Interviewer: The target is an HTH araC/xylS-type domain-containing protein from Oleiphilus sp. HI0043.

Its sequence: MPLEWKAITCVSADPVTAEMAAQQCKNELNRLMESRTLSDKVNELILSSVQFELSLEQTAKTLYMSKSTLIRKLKQEGKTFKLLMEDAKKKNAQYLLKKTDQKIDVIALQLGYEDVSNFGRSFKRWFGCAPSQYREG

The starting nanobody: QVQLVESGGGLVQAGGSLRLSCAASGSTSGIRSVGWYRQAPGKERELVAAIIFIFNATYYADSVKGRFTISRDNAKNTVYLQMNSLKPEDTAVYYCAANDPYRFQVYWGQGTQVTVSS

Designer: All structures and binding outcomes here are computed predictions rather than measurements.

Interviewer: With each chain numbered sequentially, the first step is Ala57Phe in the binder's CDR2. What happens?

Designer: It is predicted to be strongly deleterious. Alanine rests against target Thr62, on a helix, and with phenylalanine no reliable binding pose emerges. The ring may be too large for that spot. The starting design remains the parent, the best so far and the one each step builds on.

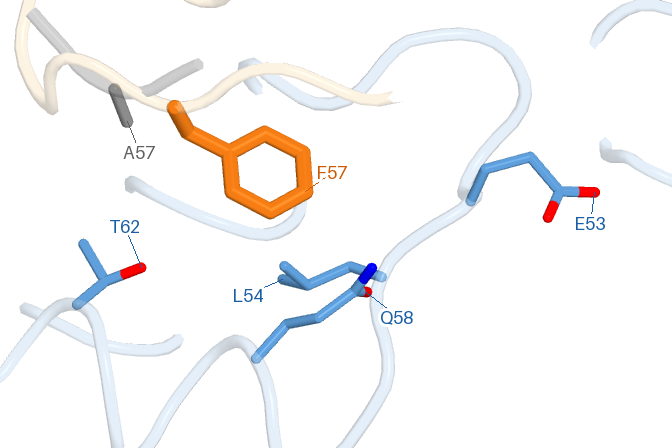
Ala57Phe near target Leu54, Gln58 and Thr62, with the old side chain gray, the new one orange and target residues blue. Here and below, any dashes link polar atoms that lie close in one sampled model; the discussion ignores those that don't recur across predictions.

Interviewer: What about Thr28Ser in CDR1 with Gln105Leu in CDR3?

Designer: The pair ranks lower than the parent. Thr28 grazes target Trp5 and Gln105 grazes target Gln102 and Gln110, while neither replacement holds a lasting contact. Losses elsewhere include the hydrogen bond from binder Phe104's backbone to target Gln110, so changes at the edge may unsettle their neighbours.

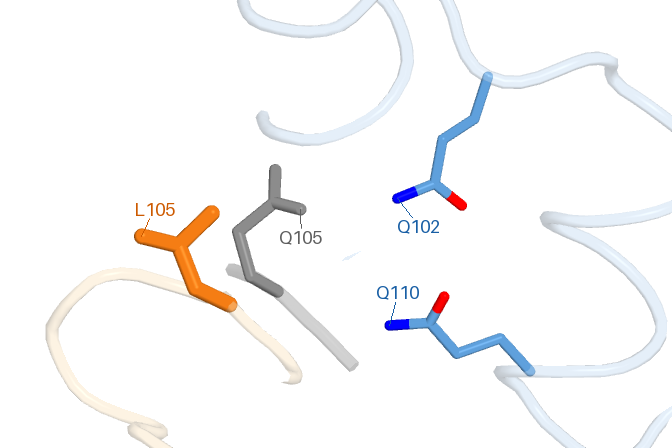
Gln105Leu beside target Gln102 and Gln110.

Interviewer: How do Phe55Tyr in CDR2 and Phe104Tyr in CDR3 fare?

Designer: Together they are expected to help, and this becomes the parent. Each ring gains a hydroxyl. Tyr55 still lies against target Leu45 and Thr62 but gives up Leu29 and Glu44. Tyr104 keeps the packing with target Asn92 and Tyr95 and the backbone bond to Gln110. These contacts do not explain the gain.

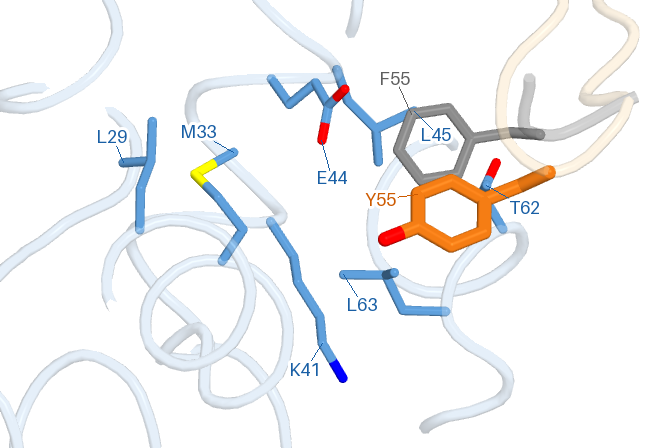
Phe55Tyr among target Leu29, Glu44, Leu45, Thr62 and Leu63.

Interviewer: And Arg32His with Ser33Tyr, both in CDR1?

Designer: That ranks far lower and is dropped. In the parent, Arg32 leans on target Ser48, and Ser33 hydrogen bonds to the same residue's backbone. The variant cannot be placed with confidence. A tyrosine probably cannot fit where serine's short hydroxyl does, although the histidine could also contribute.

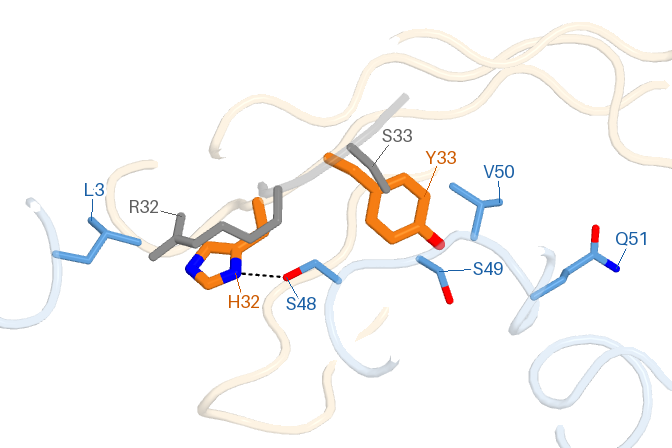
Arg32His and Ser33Tyr by target Ser48, Ser49, Val50 and Gln51.

Interviewer: What does Tyr104Asp do in CDR3?

Designer: It is expected to hurt badly, so tyrosine stays. The ring covers target Asn92 and Tyr95, whereas the aspartate variant has no dependable pose. Aspartate could in principle make the same backbone bond to target Gln110, which suggests the trouble is a short, charged side chain where packing is needed.

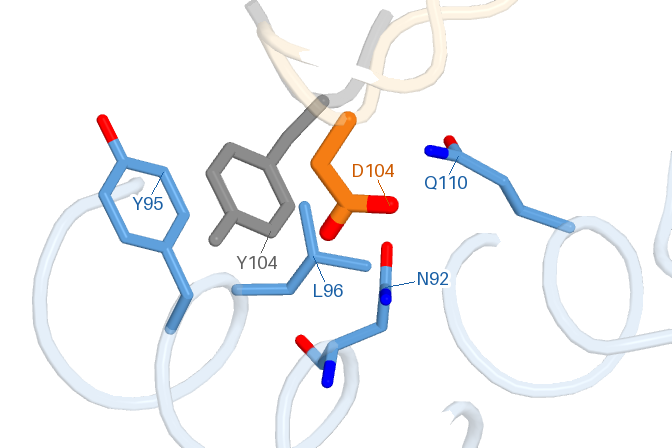
Tyr104Asp laid onto the parent's pose, with target Asn92, Tyr95, Leu96 and Gln110.

Interviewer: Suppose Ser33Ile in CDR1 comes with Gln105Asn in CDR3?

Designer: The combination is predicted to be highly deleterious, and the parent stands. No convincing complex forms. Isoleucine lacks the hydroxyl that serine can offer the backbone of target Ser48, while Gln105 only skims target Gln102 and Gln110. That makes position 33 the likelier cause, though this step does not separate them.

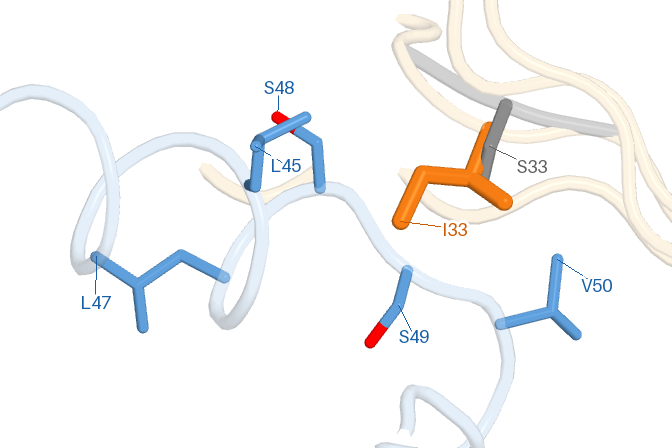
Ser33Ile overlaid on the parent's pose, near target Leu47, Ser48 and Ser49.

Interviewer: What comes of Tyr104Ile and Val106Ala, both in CDR3?

Designer: They rank far below the parent and are set aside. Tyr104 sits against target Asn92 and Tyr95, and Val106 against target Gln110. With both made smaller, the binding mode becomes uncertain. The pair may remove too much packing surface from one loop.

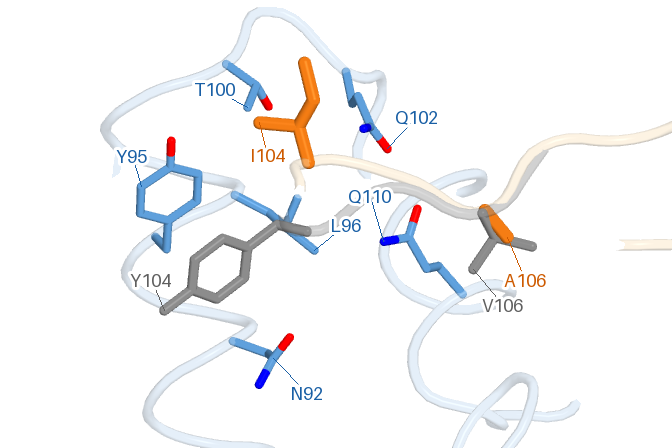
Tyr104Ile and Val106Ala laid onto the parent's pose, with target Asn92, Tyr95, Leu96 and Gln110.

Interviewer: And Asn99Val with Tyr104Gly in the same loop?

Designer: These are expected to hurt severely, and neither is kept. Asn99 hydrogen bonds to the backbone of target Leu47, Ser48 and Ser49, which valine's side chain cannot do. Glycine removes the ring that meets target Asn92 and Tyr95 and adds flexibility. Either loss could explain why no trustworthy pose appears.

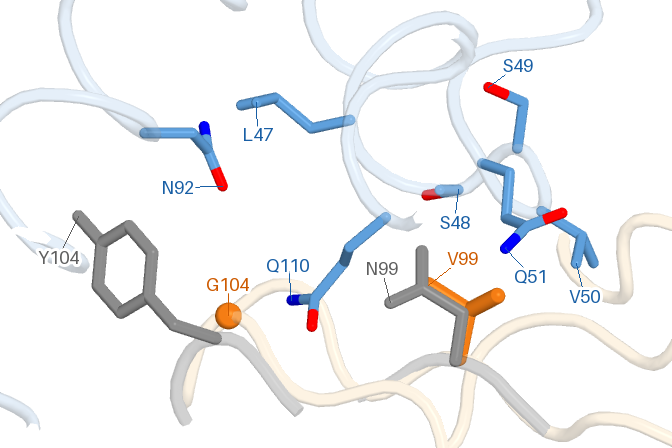
Asn99Val and Tyr104Gly superposed on the parent's pose, near target Leu47, Ser48, Ser49 and Asn92.

Interviewer: How does CDR2 take Ile52Thr and Ile54Pro?

Designer: The variant ranks much lower, leaving the parent in place. Ile52 nestles against target Leu45, Ser48 and Ser49, and Ile54 against target Glu44. After the swaps there is no clear docking arrangement. Threonine offers less nonpolar surface and proline constrains the backbone, so lost packing or a reshaped loop may be responsible.

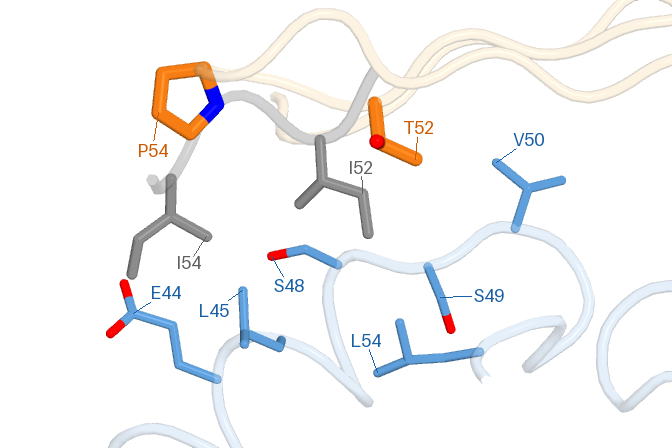
Ile52Thr and Ile54Pro with target Glu44, Leu45, Ser48 and Ser49.

Interviewer: What about Ser33Trp alone, in CDR1?

Designer: It is predicted to be strongly deleterious, so serine stays. The parent's hydrogen bond to the backbone of target Ser48 gives way to an unresolved complex. This swap isolates the position and agrees with the tyrosine and isoleucine variants: the site seems to need something small and polar.

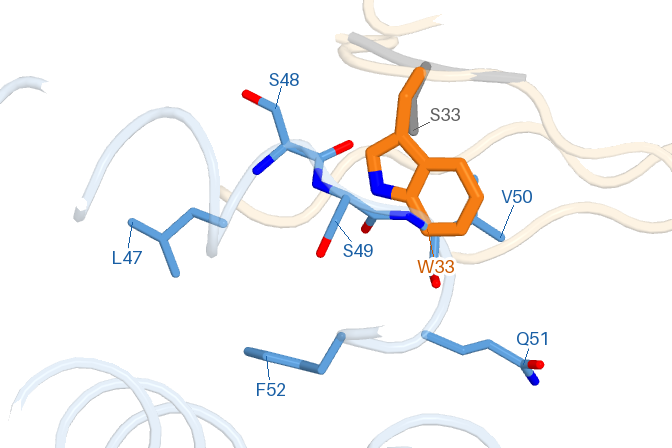
Ser33Trp laid onto the parent's pose, beside target Ser48, Ser49 and Val50.

Interviewer: Where does Tyr59Arg in CDR2 with Tyr102Asn in CDR3 land?

Designer: It ranks lower and is not carried forward. Tyr59 contacts target Leu54 and Gln58 and hydrogen bonds to Thr62. Arginine instead forms a salt bridge with target Glu53 and bonds to the backbone of Val50. Position 102 trades a faint touch on target Glu44 for faint ones on Gln24 and Arg31. The pose shifts, and binder Tyr37 loses target Val50 and Gln51 while gaining Leu109. The new contacts apparently do not repay those displaced.

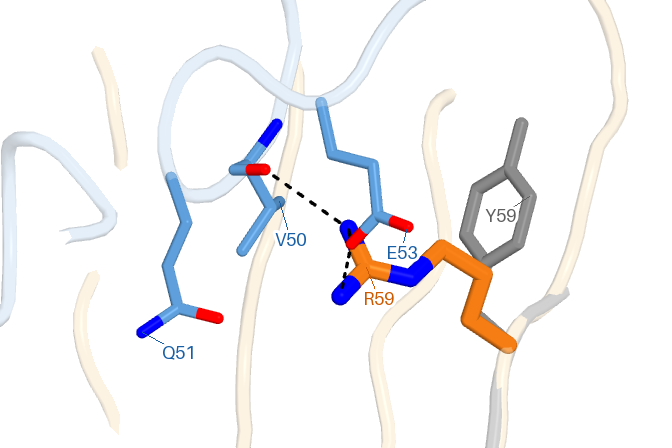
Tyr59Arg with target Val50, Gln51 and Glu53, the parent laid onto the new pose.

Interviewer: What happens with Arg32Lys in CDR1 and Tyr104Ile in CDR3?

Designer: The pair is predicted to be beneficial and becomes the parent. Lysine preserves the positive charge and the contact with target Ser48. Ile104 retains target Asn92, Tyr95 and the backbone bond to Gln110, and adds Leu96, a natural partner for an aliphatic side chain. Binder Trp108 loses target Gln51. Neither swap can take sole credit, but isoleucine is evidently tolerated here, which casts suspicion on Val106Ala in the earlier pairing.

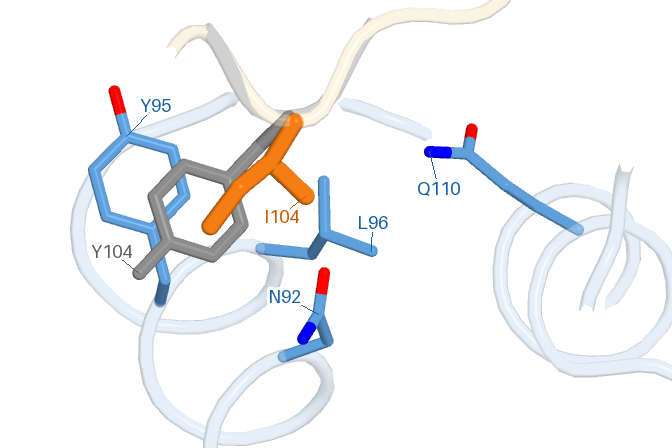
Tyr104Ile among target Asn92, Tyr95, Leu96 and Gln110.

Interviewer: And Ala57Pro in CDR2?

Designer: That is predicted to be about neutral, so the parent keeps alanine. Proline touches target Thr62 just as alanine does. Elsewhere, framework contacts move from target Glu53 toward Val50 and Gln51, and binder Ile52 loses target Leu45. Set beside the phenylalanine result, this suggests the position accepts compact residues.

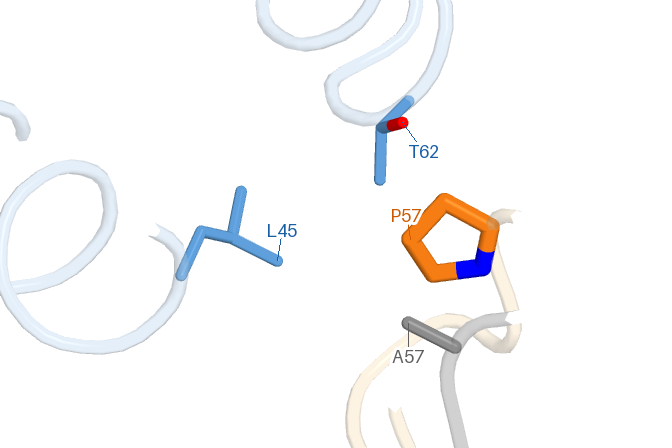
Ala57Pro next to target Leu45 and Thr62.

Interviewer: How about Pro101Lys and Arg103Met in CDR3?

Designer: They are expected to hurt greatly and are dropped. Pro101 rests on target Leu47, while Arg103 just brushes target Tyr95. The variant finds no credible placement. Losing proline's rigidity may change the loop's shape, but the methionine cannot be cleared.

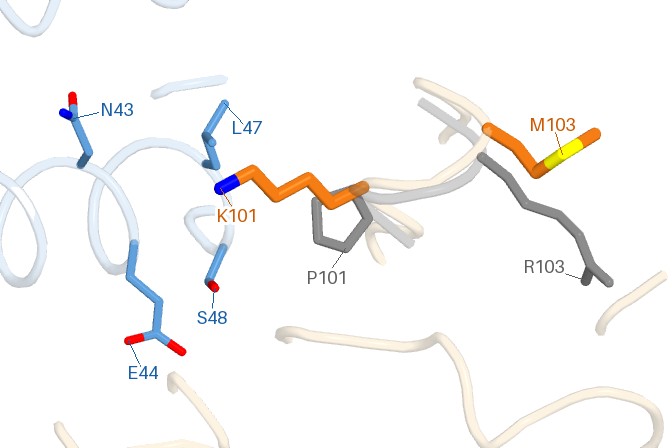
Pro101Lys and Arg103Met overlaid on the parent's pose, with target Glu44, Leu47 and Ser48.

Interviewer: What does Asn99Val do by itself in CDR3?

Designer: It ranks far lower, so asparagine stays. Valine touches target Val50 but forfeits the hydrogen bonds to the backbone of Leu47, Ser48 and Ser49. Binder Tyr37 also loses target Glu53, and binder Tyr59 loses target Leu54 and Thr62. The amide probably anchors the binder where the target's helix ends and leaves backbone groups available.

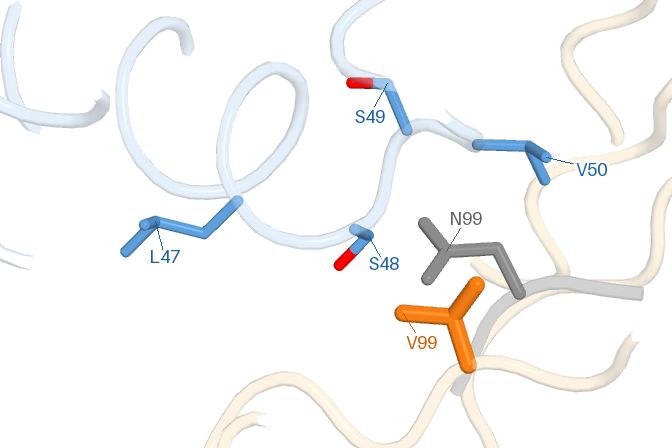
Asn99Val beside target Leu47, Ser48, Ser49 and Val50.

Interviewer: And Ile104Leu with Val106Thr, also in CDR3?

Designer: These are predicted to be severely deleterious, and the parent stands. Ile104 fits against target Asn92, Tyr95 and Leu96, and Val106 against Gln110, yet the modest swaps leave no reliable pose. Leucine moves a branch point and threonine replaces a methyl with a hydroxyl, so shape or polarity could matter.

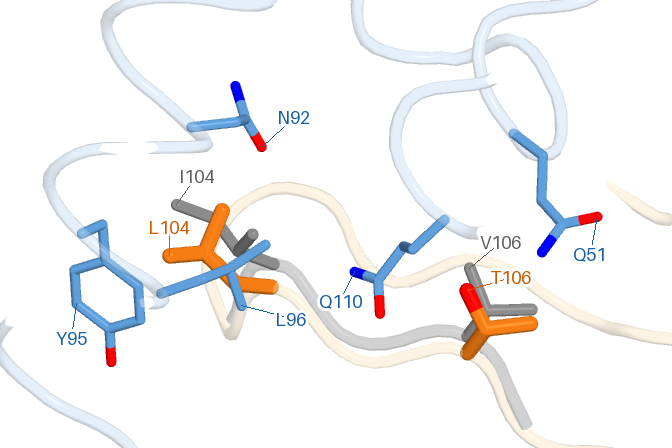
Ile104Leu and Val106Thr laid onto the parent's pose, near target Asn92, Tyr95, Leu96 and Gln110.

Interviewer: What about Tyr59Phe in CDR2?

Designer: It is expected to help and gives the new parent. The ring stays against target Leu54 and Gln58 while the hydrogen bond to Thr62 disappears, and binder Trp108 regains target Gln51. The ring's packing seems to be what counts. The hydroxyl's bond may not repay the cost of taking it out of water.

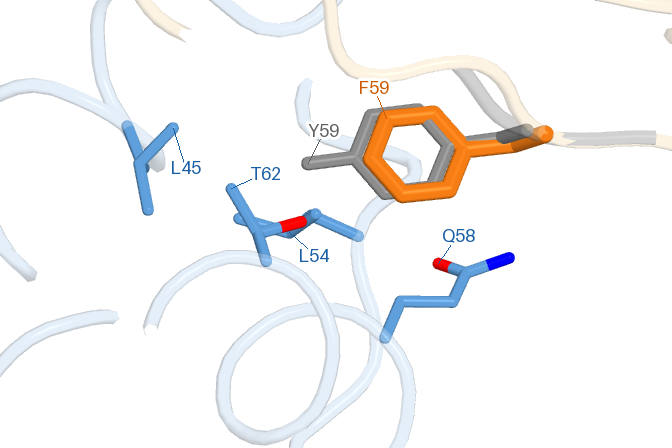
Tyr59Phe with target Leu45, Leu54, Gln58 and Thr62.

Interviewer: How does Pro101Leu fare in CDR3?

Designer: It ranks much lower, so proline is retained. Leucine still meets target Leu47, binder Asn99 gains packing with target Ser49 and Val50, and binder Tyr55 loses target Leu63. Those changes hardly explain so large a drop. Proline may matter for loop shape, which would also fit the lysine variant.

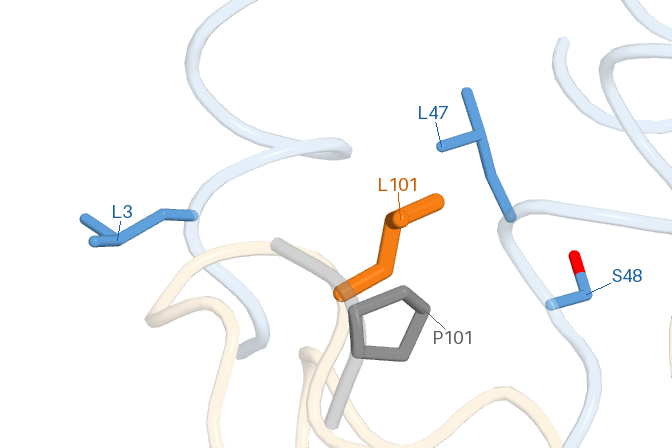
Pro101Leu near target Leu3, Leu47 and Ser48.

Interviewer: Which design comes out best overall?

Designer: The one carrying Arg32Lys, Phe55Tyr, Tyr59Phe and Phe104Ile, the last reached by way of tyrosine. It ranks far higher than the start, and its interface is predicted with confidence.

Its sequence: QVQLVESGGGLVQAGGSLRLSCAASGSTSGIKSVGWYRQAPGKERELVAAIIFIYNATFYADSVKGRFTISRDNAKNTVYLQMNSLKPEDTAVYYCAANDPYRIQVYWGQGTQVTVSS

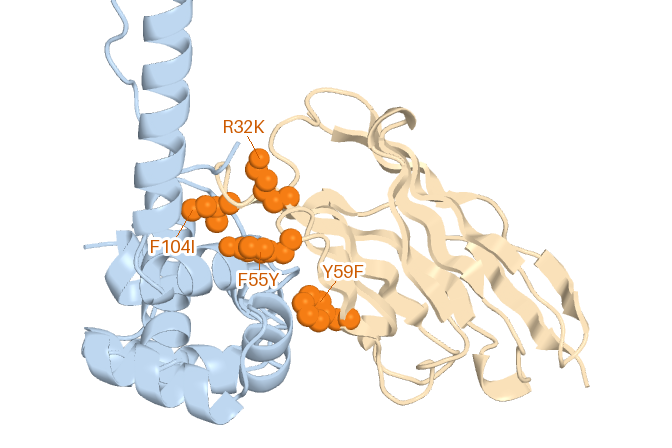
The whole final complex, with the target pale blue, the binder pale orange and side chains that differ from the start as orange spheres.

Interviewer: So what does this target want from a binder?

Designer: The predictions favor compact polar side chains that bond to the target's backbone from Leu47 to Ser49, as binder Ser33 and Asn99 do. Largely nonpolar packing surrounds that centre. In CDR2, Ile52 and Tyr55 cover target Leu45, a small residue at 57 faces target Thr62, and phenylalanine at 59 suits target Leu54 and Gln58. In CDR3, the favored set is Pro101 on target Leu47, isoleucine or an aromatic ring at 104 against target Asn92 and Tyr95, and Val106 on target Gln110. Framework Tyr37 adds hydrogen bonds to target Gln51 and Glu53.

They disfavor bulk at binder positions 33 and 57, valine at 99, leucine at 101 and aspartate at 104. Changes at 52, 54 and 106 also look risky, though that evidence comes only from paired swaps.